Fitting a small helical binder to a Nocardia ParB domain

How does a small protein hold on to a surface that is partly greasy and partly charged? That was the problem posed by this site on a ParB N-terminal domain-containing protein from Nocardia. Its helices and loops set hydrocarbon side chains among acids, bases and histidines, and any polar group stripped of water would need a new partner. Everything I say about binding comes from computed structures and outcomes, and none of it was measured.

The target sequence was: MQTVAERTEYLVETVTGVNPVHEVQDHAKLAILTESMREHGWQGPPLVIDGDQAITGAHRFAAAENLRGDGIDIRFPVVQVAALADEYGIGWPEIRAEHTEYDSYIELIDRLPADVVDYFGLDLH

The starting binder was: SSFSKMLSKEEAKERFKDYKAAVDSIIERLEKSGASESALKRARKLREALTEMLNQFDEEDDYGYYDSDNPDLPPIIENLIEKLEEVLEKQ

Co-folded model of the target and the binder:
Amino acid sequence: MQTVAERTEYLVETVTGVNPVHEVQDHAKLAILTESMREHGWQGPPLVIDGDQAITGAHRFAAAENLRGDGIDIRFPVVQVAALADEYGIGWPEIRAEHTEYDSYIELIDRLPADVVDYFGLDLH
Amino acid sequence: SSFSKMLSKEEAKERFKDYKAAVDSIIERLEKSGASESALKRARKLREALTEMLNQFDEEDDYGYYDSDNPDLPPIIENLIEKLEEVLEKQ
């Protein structure tokens, strides 16, 4: 039995930049994550992205940017949302054609297995 | 485990207070031992973050629908404290 991490590992790409989901507001959480990343490098699952646009991981991206500002080159793993959908037999082009951008991500998340949603942090609440 | 998830907000807040007390003690000891500015800066940043978390402990998560990047902070904080204690042992 493959874990979600094992099954999706071949989809992972390494990048140096994305457009973040949003501005980070919890600066205490950001500071803690920045220091943890300084000690251990990237931790946790790949970011899920759509083209250059991240849909997860605002705090981890901001932590990587903090470290880059300190001269530490952080490259981070990503998975394209279309590739993830394809891995689980979900017709992403059809979803995109039928929904606004925001609603298309909600629809994808509704169709993905719960363990995949949990692993990638795709909870939209 | 499900046992650790039974902590109330008040019990969790006391745990973060204990983390801050440990970091306060570490900073005092690093200052007395003449530790590097890098070690002191890291310890002071952790103290600052814990202080802010204690001030915000009751606030709801207000991040957007795509941002569920909310790792379990106690193990991360405990690891950072452990690393600072290792620095003290090398003084």

In the starting model, the binder's third and fourth helices lay against the target around A28 and I32, while the loop between them reached toward target H59 and R60. A script chose the replacements, and each mutant was compared with the current lead, initially this starting design.

The first mutant, L80Q, was a predicted step down from the current lead. In the binder's fourth helix, leucine had rested against target E35, and with glutamine there was no reliable docked arrangement. Even glutamate has a hydrocarbon stem, which may have suited leucine better than a polar amide.

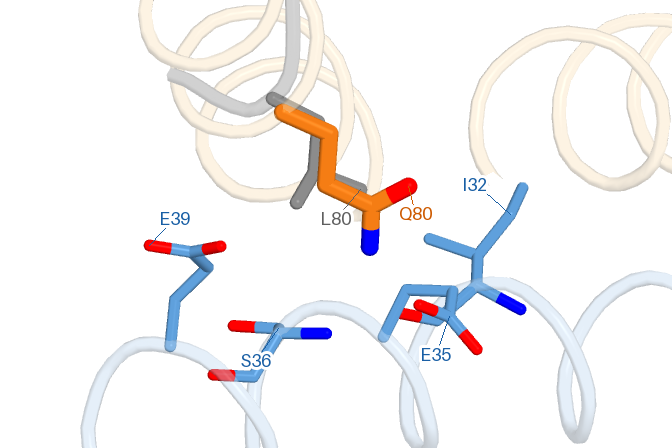
L80Q overlaid on the earlier pose near target I32, E35, S36 and E39, with the old side chain gray, the new one orange and target residues blue. Throughout, dashed lines are the polar contacts of just the one model drawn; some don't hold up in repeat predictions, and the text doesn't count them.

With A49M, the current lead was expected to remain the better binder. This third-helix alanine had sat against target A28 and I32, and the methionine mutant could not be placed with confidence. I would infer that the space was too tight for a long side chain.

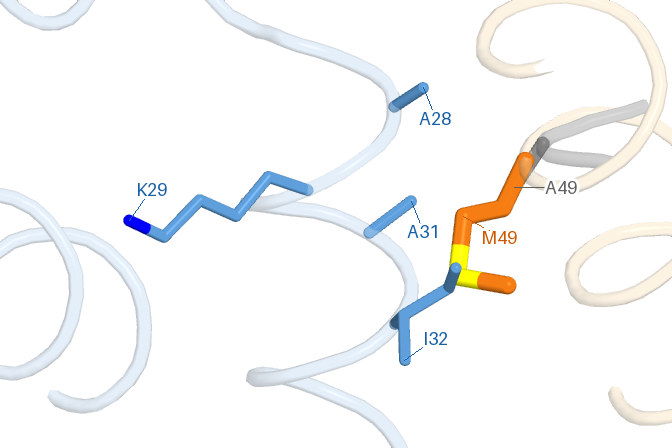
A49M overlaid on the earlier pose near target A28, K29, A31 and I32.

According to the model, M6P likely had no effect on binding. Neither residue at this first-helix position kept steady contact with the target, which may explain why even proline was tolerated. The replacement was not kept.

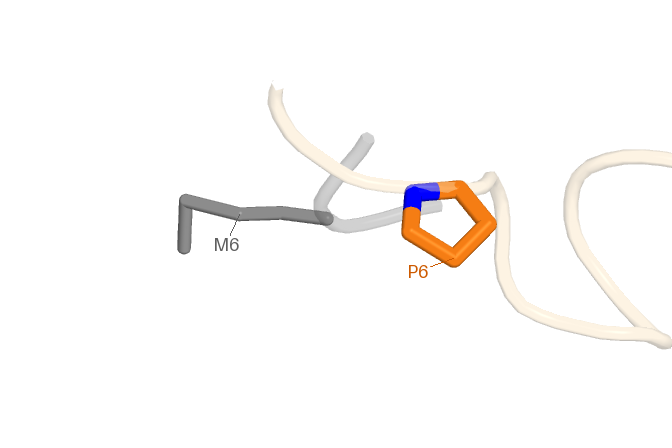
M6P, with the old binder overlaid on the new pose and no target residue close enough to draw.

The takeaway for L80I was that predicted binding deteriorated. Leucine's contact with target E35 again gave way to an uncertain placement. Isoleucine is just as greasy but branches nearer the backbone, so this helical position seemed to care about shape too.

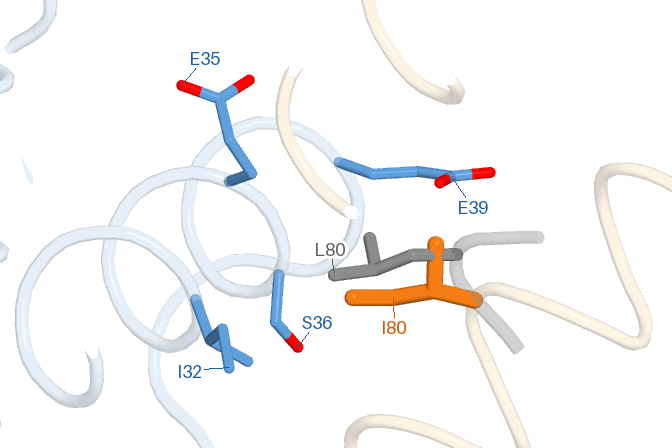
L80I beside target I32, E35, S36 and E39.

For E52T, computed binding was steady, and the lead stayed. Both residues lay against target A28 from the binder's third helix. A neighboring methyl group offers nothing to a charge, so modest contact was apparently enough.

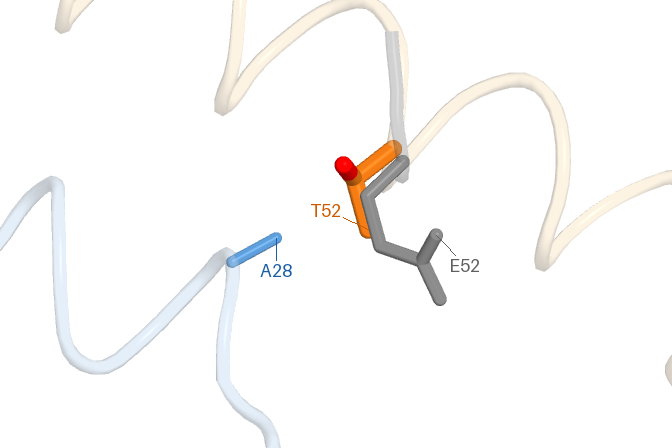
E52T beside target A28.

Next came Y65M, with no predicted change from the current lead. The loop tyrosine had only grazed target H125, and methionine found no lasting partner. Binder D67 gained a salt bridge to target K29, but with no overall benefit the mutant was set aside.

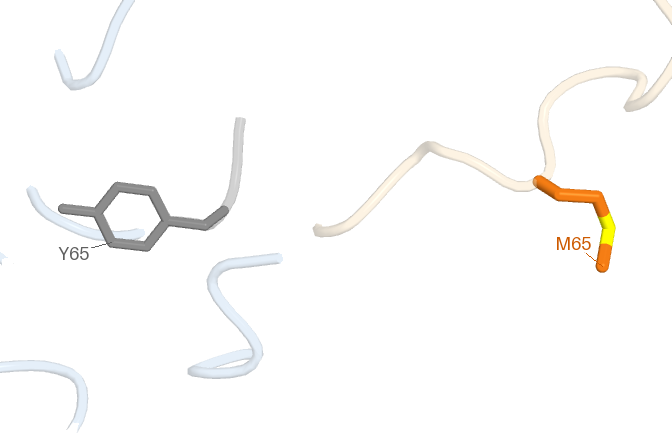
Y65M, with the old binder overlaid on the new pose and no target residue within drawing range.

With L73M, the current lead was matched in predicted binding and stayed in place. In the fourth helix, leucine had brushed target I32, whereas flexible methionine settled against both K29 and I32. The extra contact brought no evident advantage.

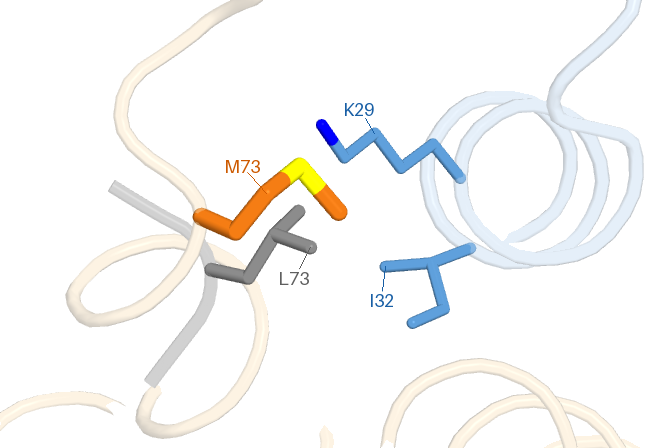
L73M beside target K29 and I32.

The model said that R15K+D72Q+I76A likely enhanced binding, and by a large margin. Position 15, in the second helix, had no steady target contact before or after. In the fourth helix, Q72 leaned on target R60, which aspartate had not engaged. A76 lightly touched target I32, L33 and S36, as isoleucine had, and also Q43.

The whole binder shifted. Its Y66 met target H125, its S68 met T56 and its D67 formed a salt bridge with K29, while its N79 lost a hydrogen bond to H40. Perhaps the smaller alanine let the helix reseat while glutamine supplied reach, but I cannot credit any one replacement. All three went into the new lead.

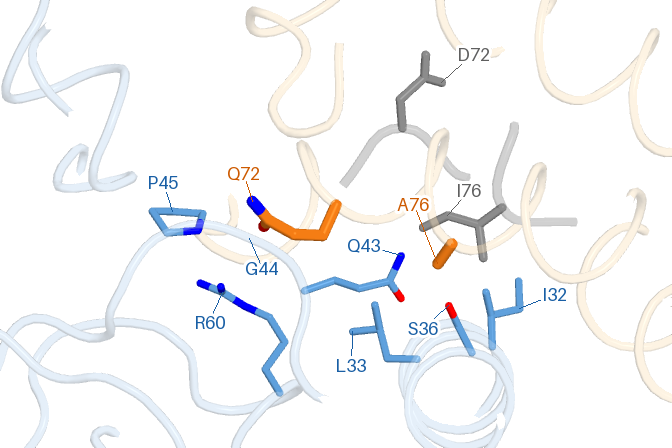
I76A and D72Q among target I32, L33, S36, Q43 and R60.

The message from F3R+S68Q+I77A was that predicted binding worsened. In the first helix, R3 grazed target D118, where phenylalanine had lacked a steady partner. In the loop, Q68 still lay against target T56 and G121, but its hydrogen bond moved from the backbone of G57 to that of I55. In the fourth helix, A77 kept only a trace of isoleucine's contact with target I32. Lost hydrophobic packing was a plausible cause, though not an isolated one.

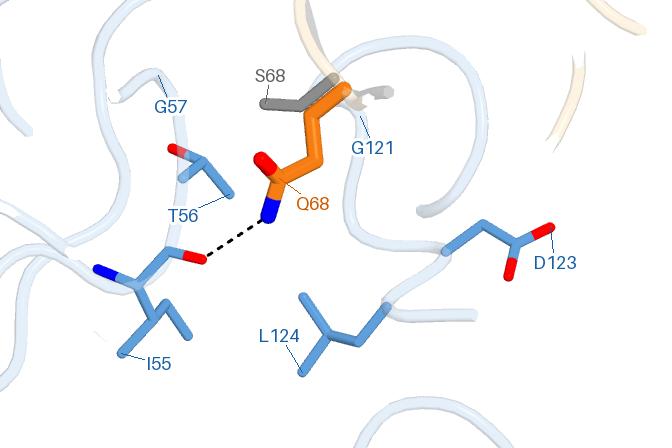
S68Q near target I55, T56, G57 and G121.

For G64M, modelled binding was stronger, and this mutant became the lead. The loop glycine had skimmed target K29, and methionine just reached D26, which hardly explained the gain. Elsewhere, binder L46 came against target I32 and binder M53 against K29. Replacing a flexible glycine may have steadied the loop and helped seat the third helix.

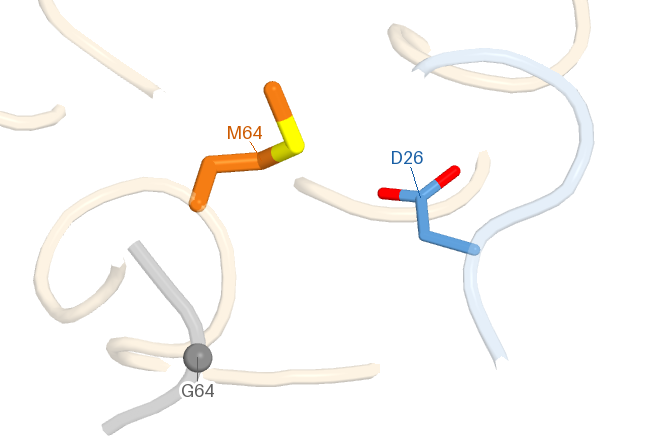
G64M near target D26, with the old binder overlaid on the new pose.

S68D brought no predicted change from the current lead and was not kept. Aspartate preserved the loop serine's contacts with target T56 and G121 and its hydrogen bond to the G57 backbone, adding a salt bridge to R60. However, binder D69 lost its packing and backbone hydrogen bond with that same arginine, so gain and loss may have cancelled.

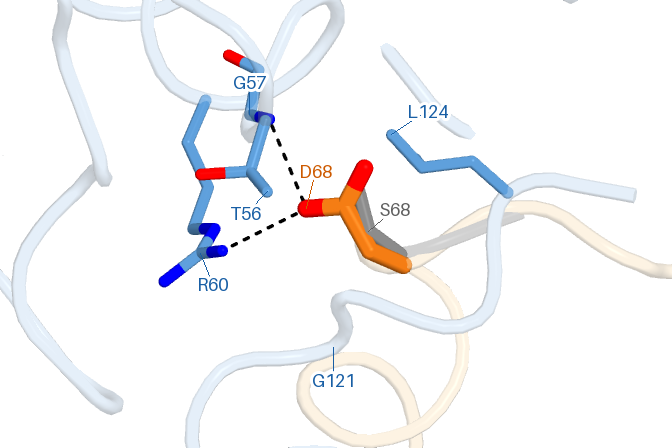
S68D among target T56, G57, R60, G121 and L124.

With Y66S, the model again gave a match for the current lead, which stayed. The loop tyrosine had been only lightly touching target L124 and H125, and serine still grazed H125. The ring appeared dispensable.

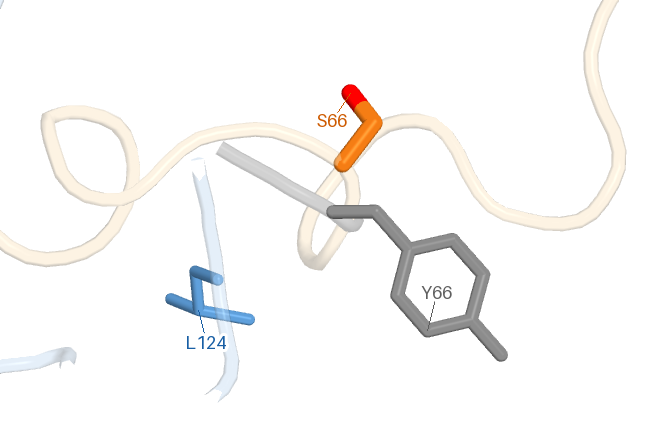
Y66S near target L124.

By the model's account, M53I+S68D+I77T likely diminished binding severely. Binder M53 had covered target A28, K29 and I32, S68 had met T56, G57 and G121, and I77 had pressed on I32. The mutant had no dependable pose. Since S68D alone had been neutral, suspicion fell on the two helical replacements, or on the combination. One added branching near the backbone and the other a hydroxyl, both where the binder had met target I32.

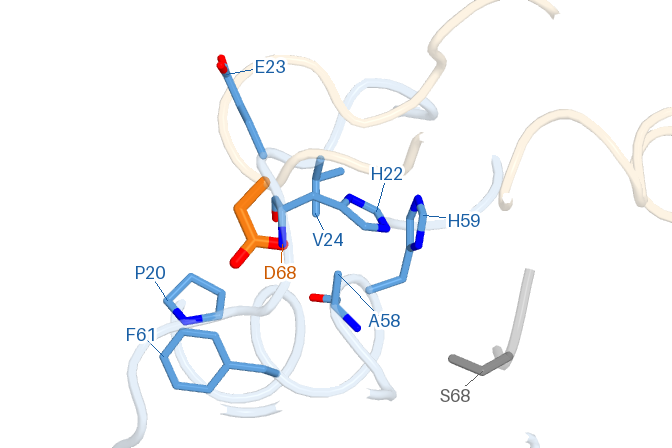
S68D overlaid on the earlier pose, with target H22, E23, A58, H59 and F61 among the residues drawn.

The verdict on Q72N was that predicted binding declined. Both amides lay against target R60 from the fourth helix, so the contacts alone did not explain it. Asparagine is one carbon shorter and less comfortable in a helix, and either difference could have mattered.

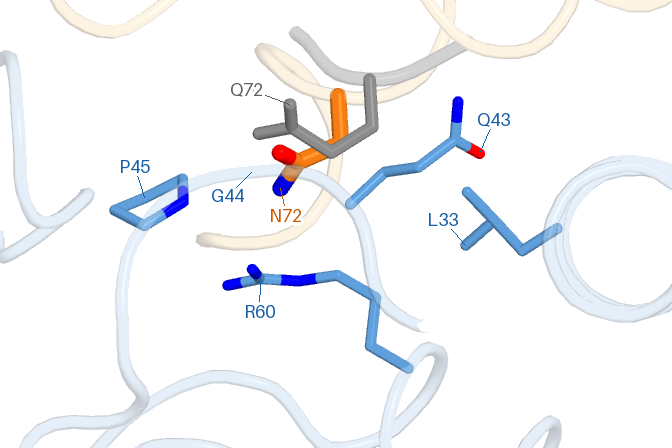
Q72N near target L33, Q43, G44, P45 and R60.

For S68T+D69Y+L73M, computed binding was far weaker, and no convincing pose emerged. Binder S68 had bonded to the target G57 backbone, and L73 by now lay against target K29, I32 and L33. Binder D69 had been the loop's hub, with hydrogen bonds to the backbone of target A58, H59 and R60, another to the H59 side chain, and a salt bridge to R60. A bulky, neutral tyrosine could hardly reproduce that, making it my main suspect, though it was never tried alone.

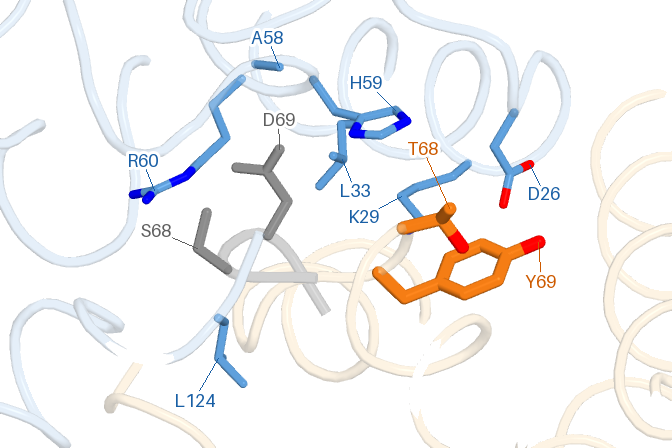
D69Y and S68T overlaid on the earlier pose near target K29, L33, A58, H59, R60 and L124.

S68R was a large predicted regression from the current lead. Serine had tucked against target T56, G57 and G121, while the arginine mutant could not be docked reliably. Since aspartate had been tolerated in this loop position, arginine's bulk, its positive charge near target R60, or both were probably responsible.

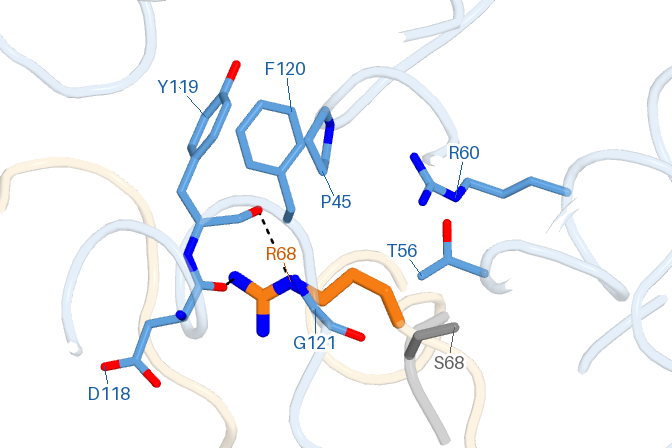
S68R near target P45, T56, R60 and D118 through G121.

With F3Y+Y63F+Y66E, the current lead was expected to be equalled, and it was retained. In the first helix, F3 had by now settled against target P45 and Y119, and tyrosine kept only Y119. In the loop, position 63 exchanged packing on target D26 for a faint touch of K29. E66 replaced light contacts with target L124 and H125 by a backbone-to-backbone hydrogen bond to H125. These may have been minor or offsetting changes.

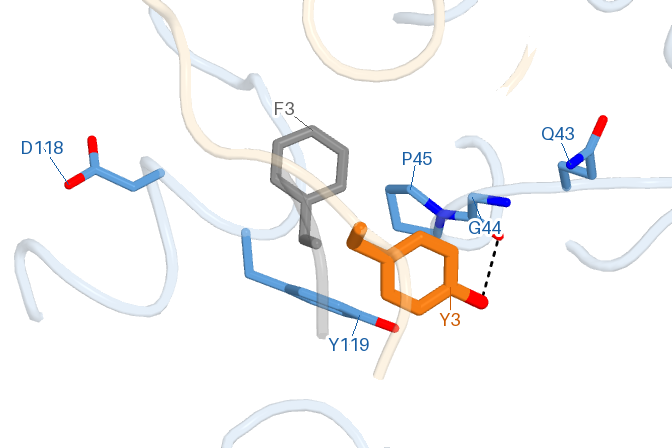
F3Y near target Q43, G44, P45, D118 and Y119.

The model indicated that N70S likely enhanced binding, and it was carried forward. Both residues hydrogen-bonded to target K29, so the contacts did not explain the gain. Serine often suits the beginning of a helix, and at the start of the fourth it may have presented that bond with better geometry.

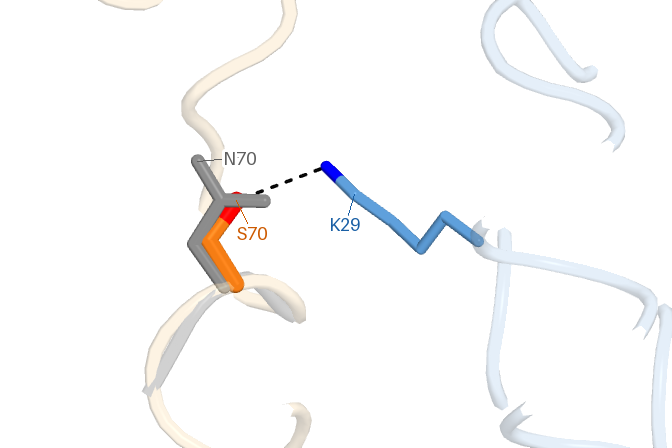
N70S beside target K29.

The best design overall therefore carried R15K+D72Q+I76A+G64M+N70S. It had a confidently modelled interface and was predicted to bind far better than the start.

Its sequence was: SSFSKMLSKEEAKEKFKDYKAAVDSIIERLEKSGASESALKRARKLREALTEMLNQFDEEDDYMYYDSDSPQLPPAIENLIEKLEEVLEKQ

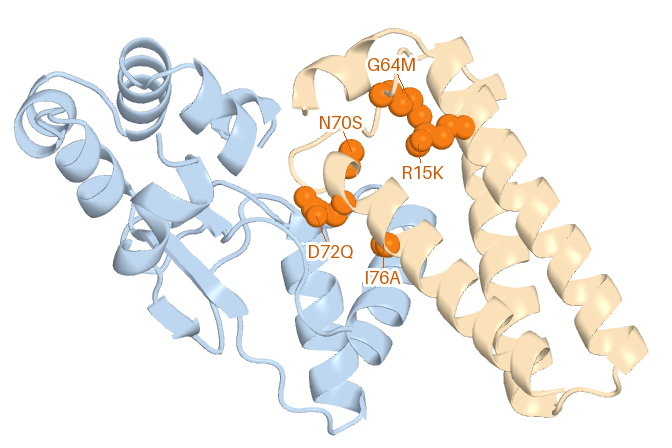
The whole final complex, with the target pale blue, the binder pale orange and side chains that differ from the start shown as orange spheres.

So what did this target want? The predictions favored a hydrophobic cover for target I32 and its neighbors, built from a small alanine at binder position 49 and the larger M53, L73 and I77, with leucine at 80 against target E35 and S36. Beside it they favored a polar anchor, with binder D69 holding target A58 through R60, and binder D67 and S70 engaging target K29. Position 68 suited a compact polar residue, 72 preferred glutamine to asparagine, and 64 preferred methionine to glycine. Alanine at 76 belonged to the largest gain, although it was never tested alone.

The predictions argued against bulk at binder position 49, arginine at 68, and glutamine or isoleucine at 80. With less certainty, since the replacements came in groups, they also argued against disturbing M53, D69 or I77. An added contact or salt bridge did not by itself guarantee better predicted binding.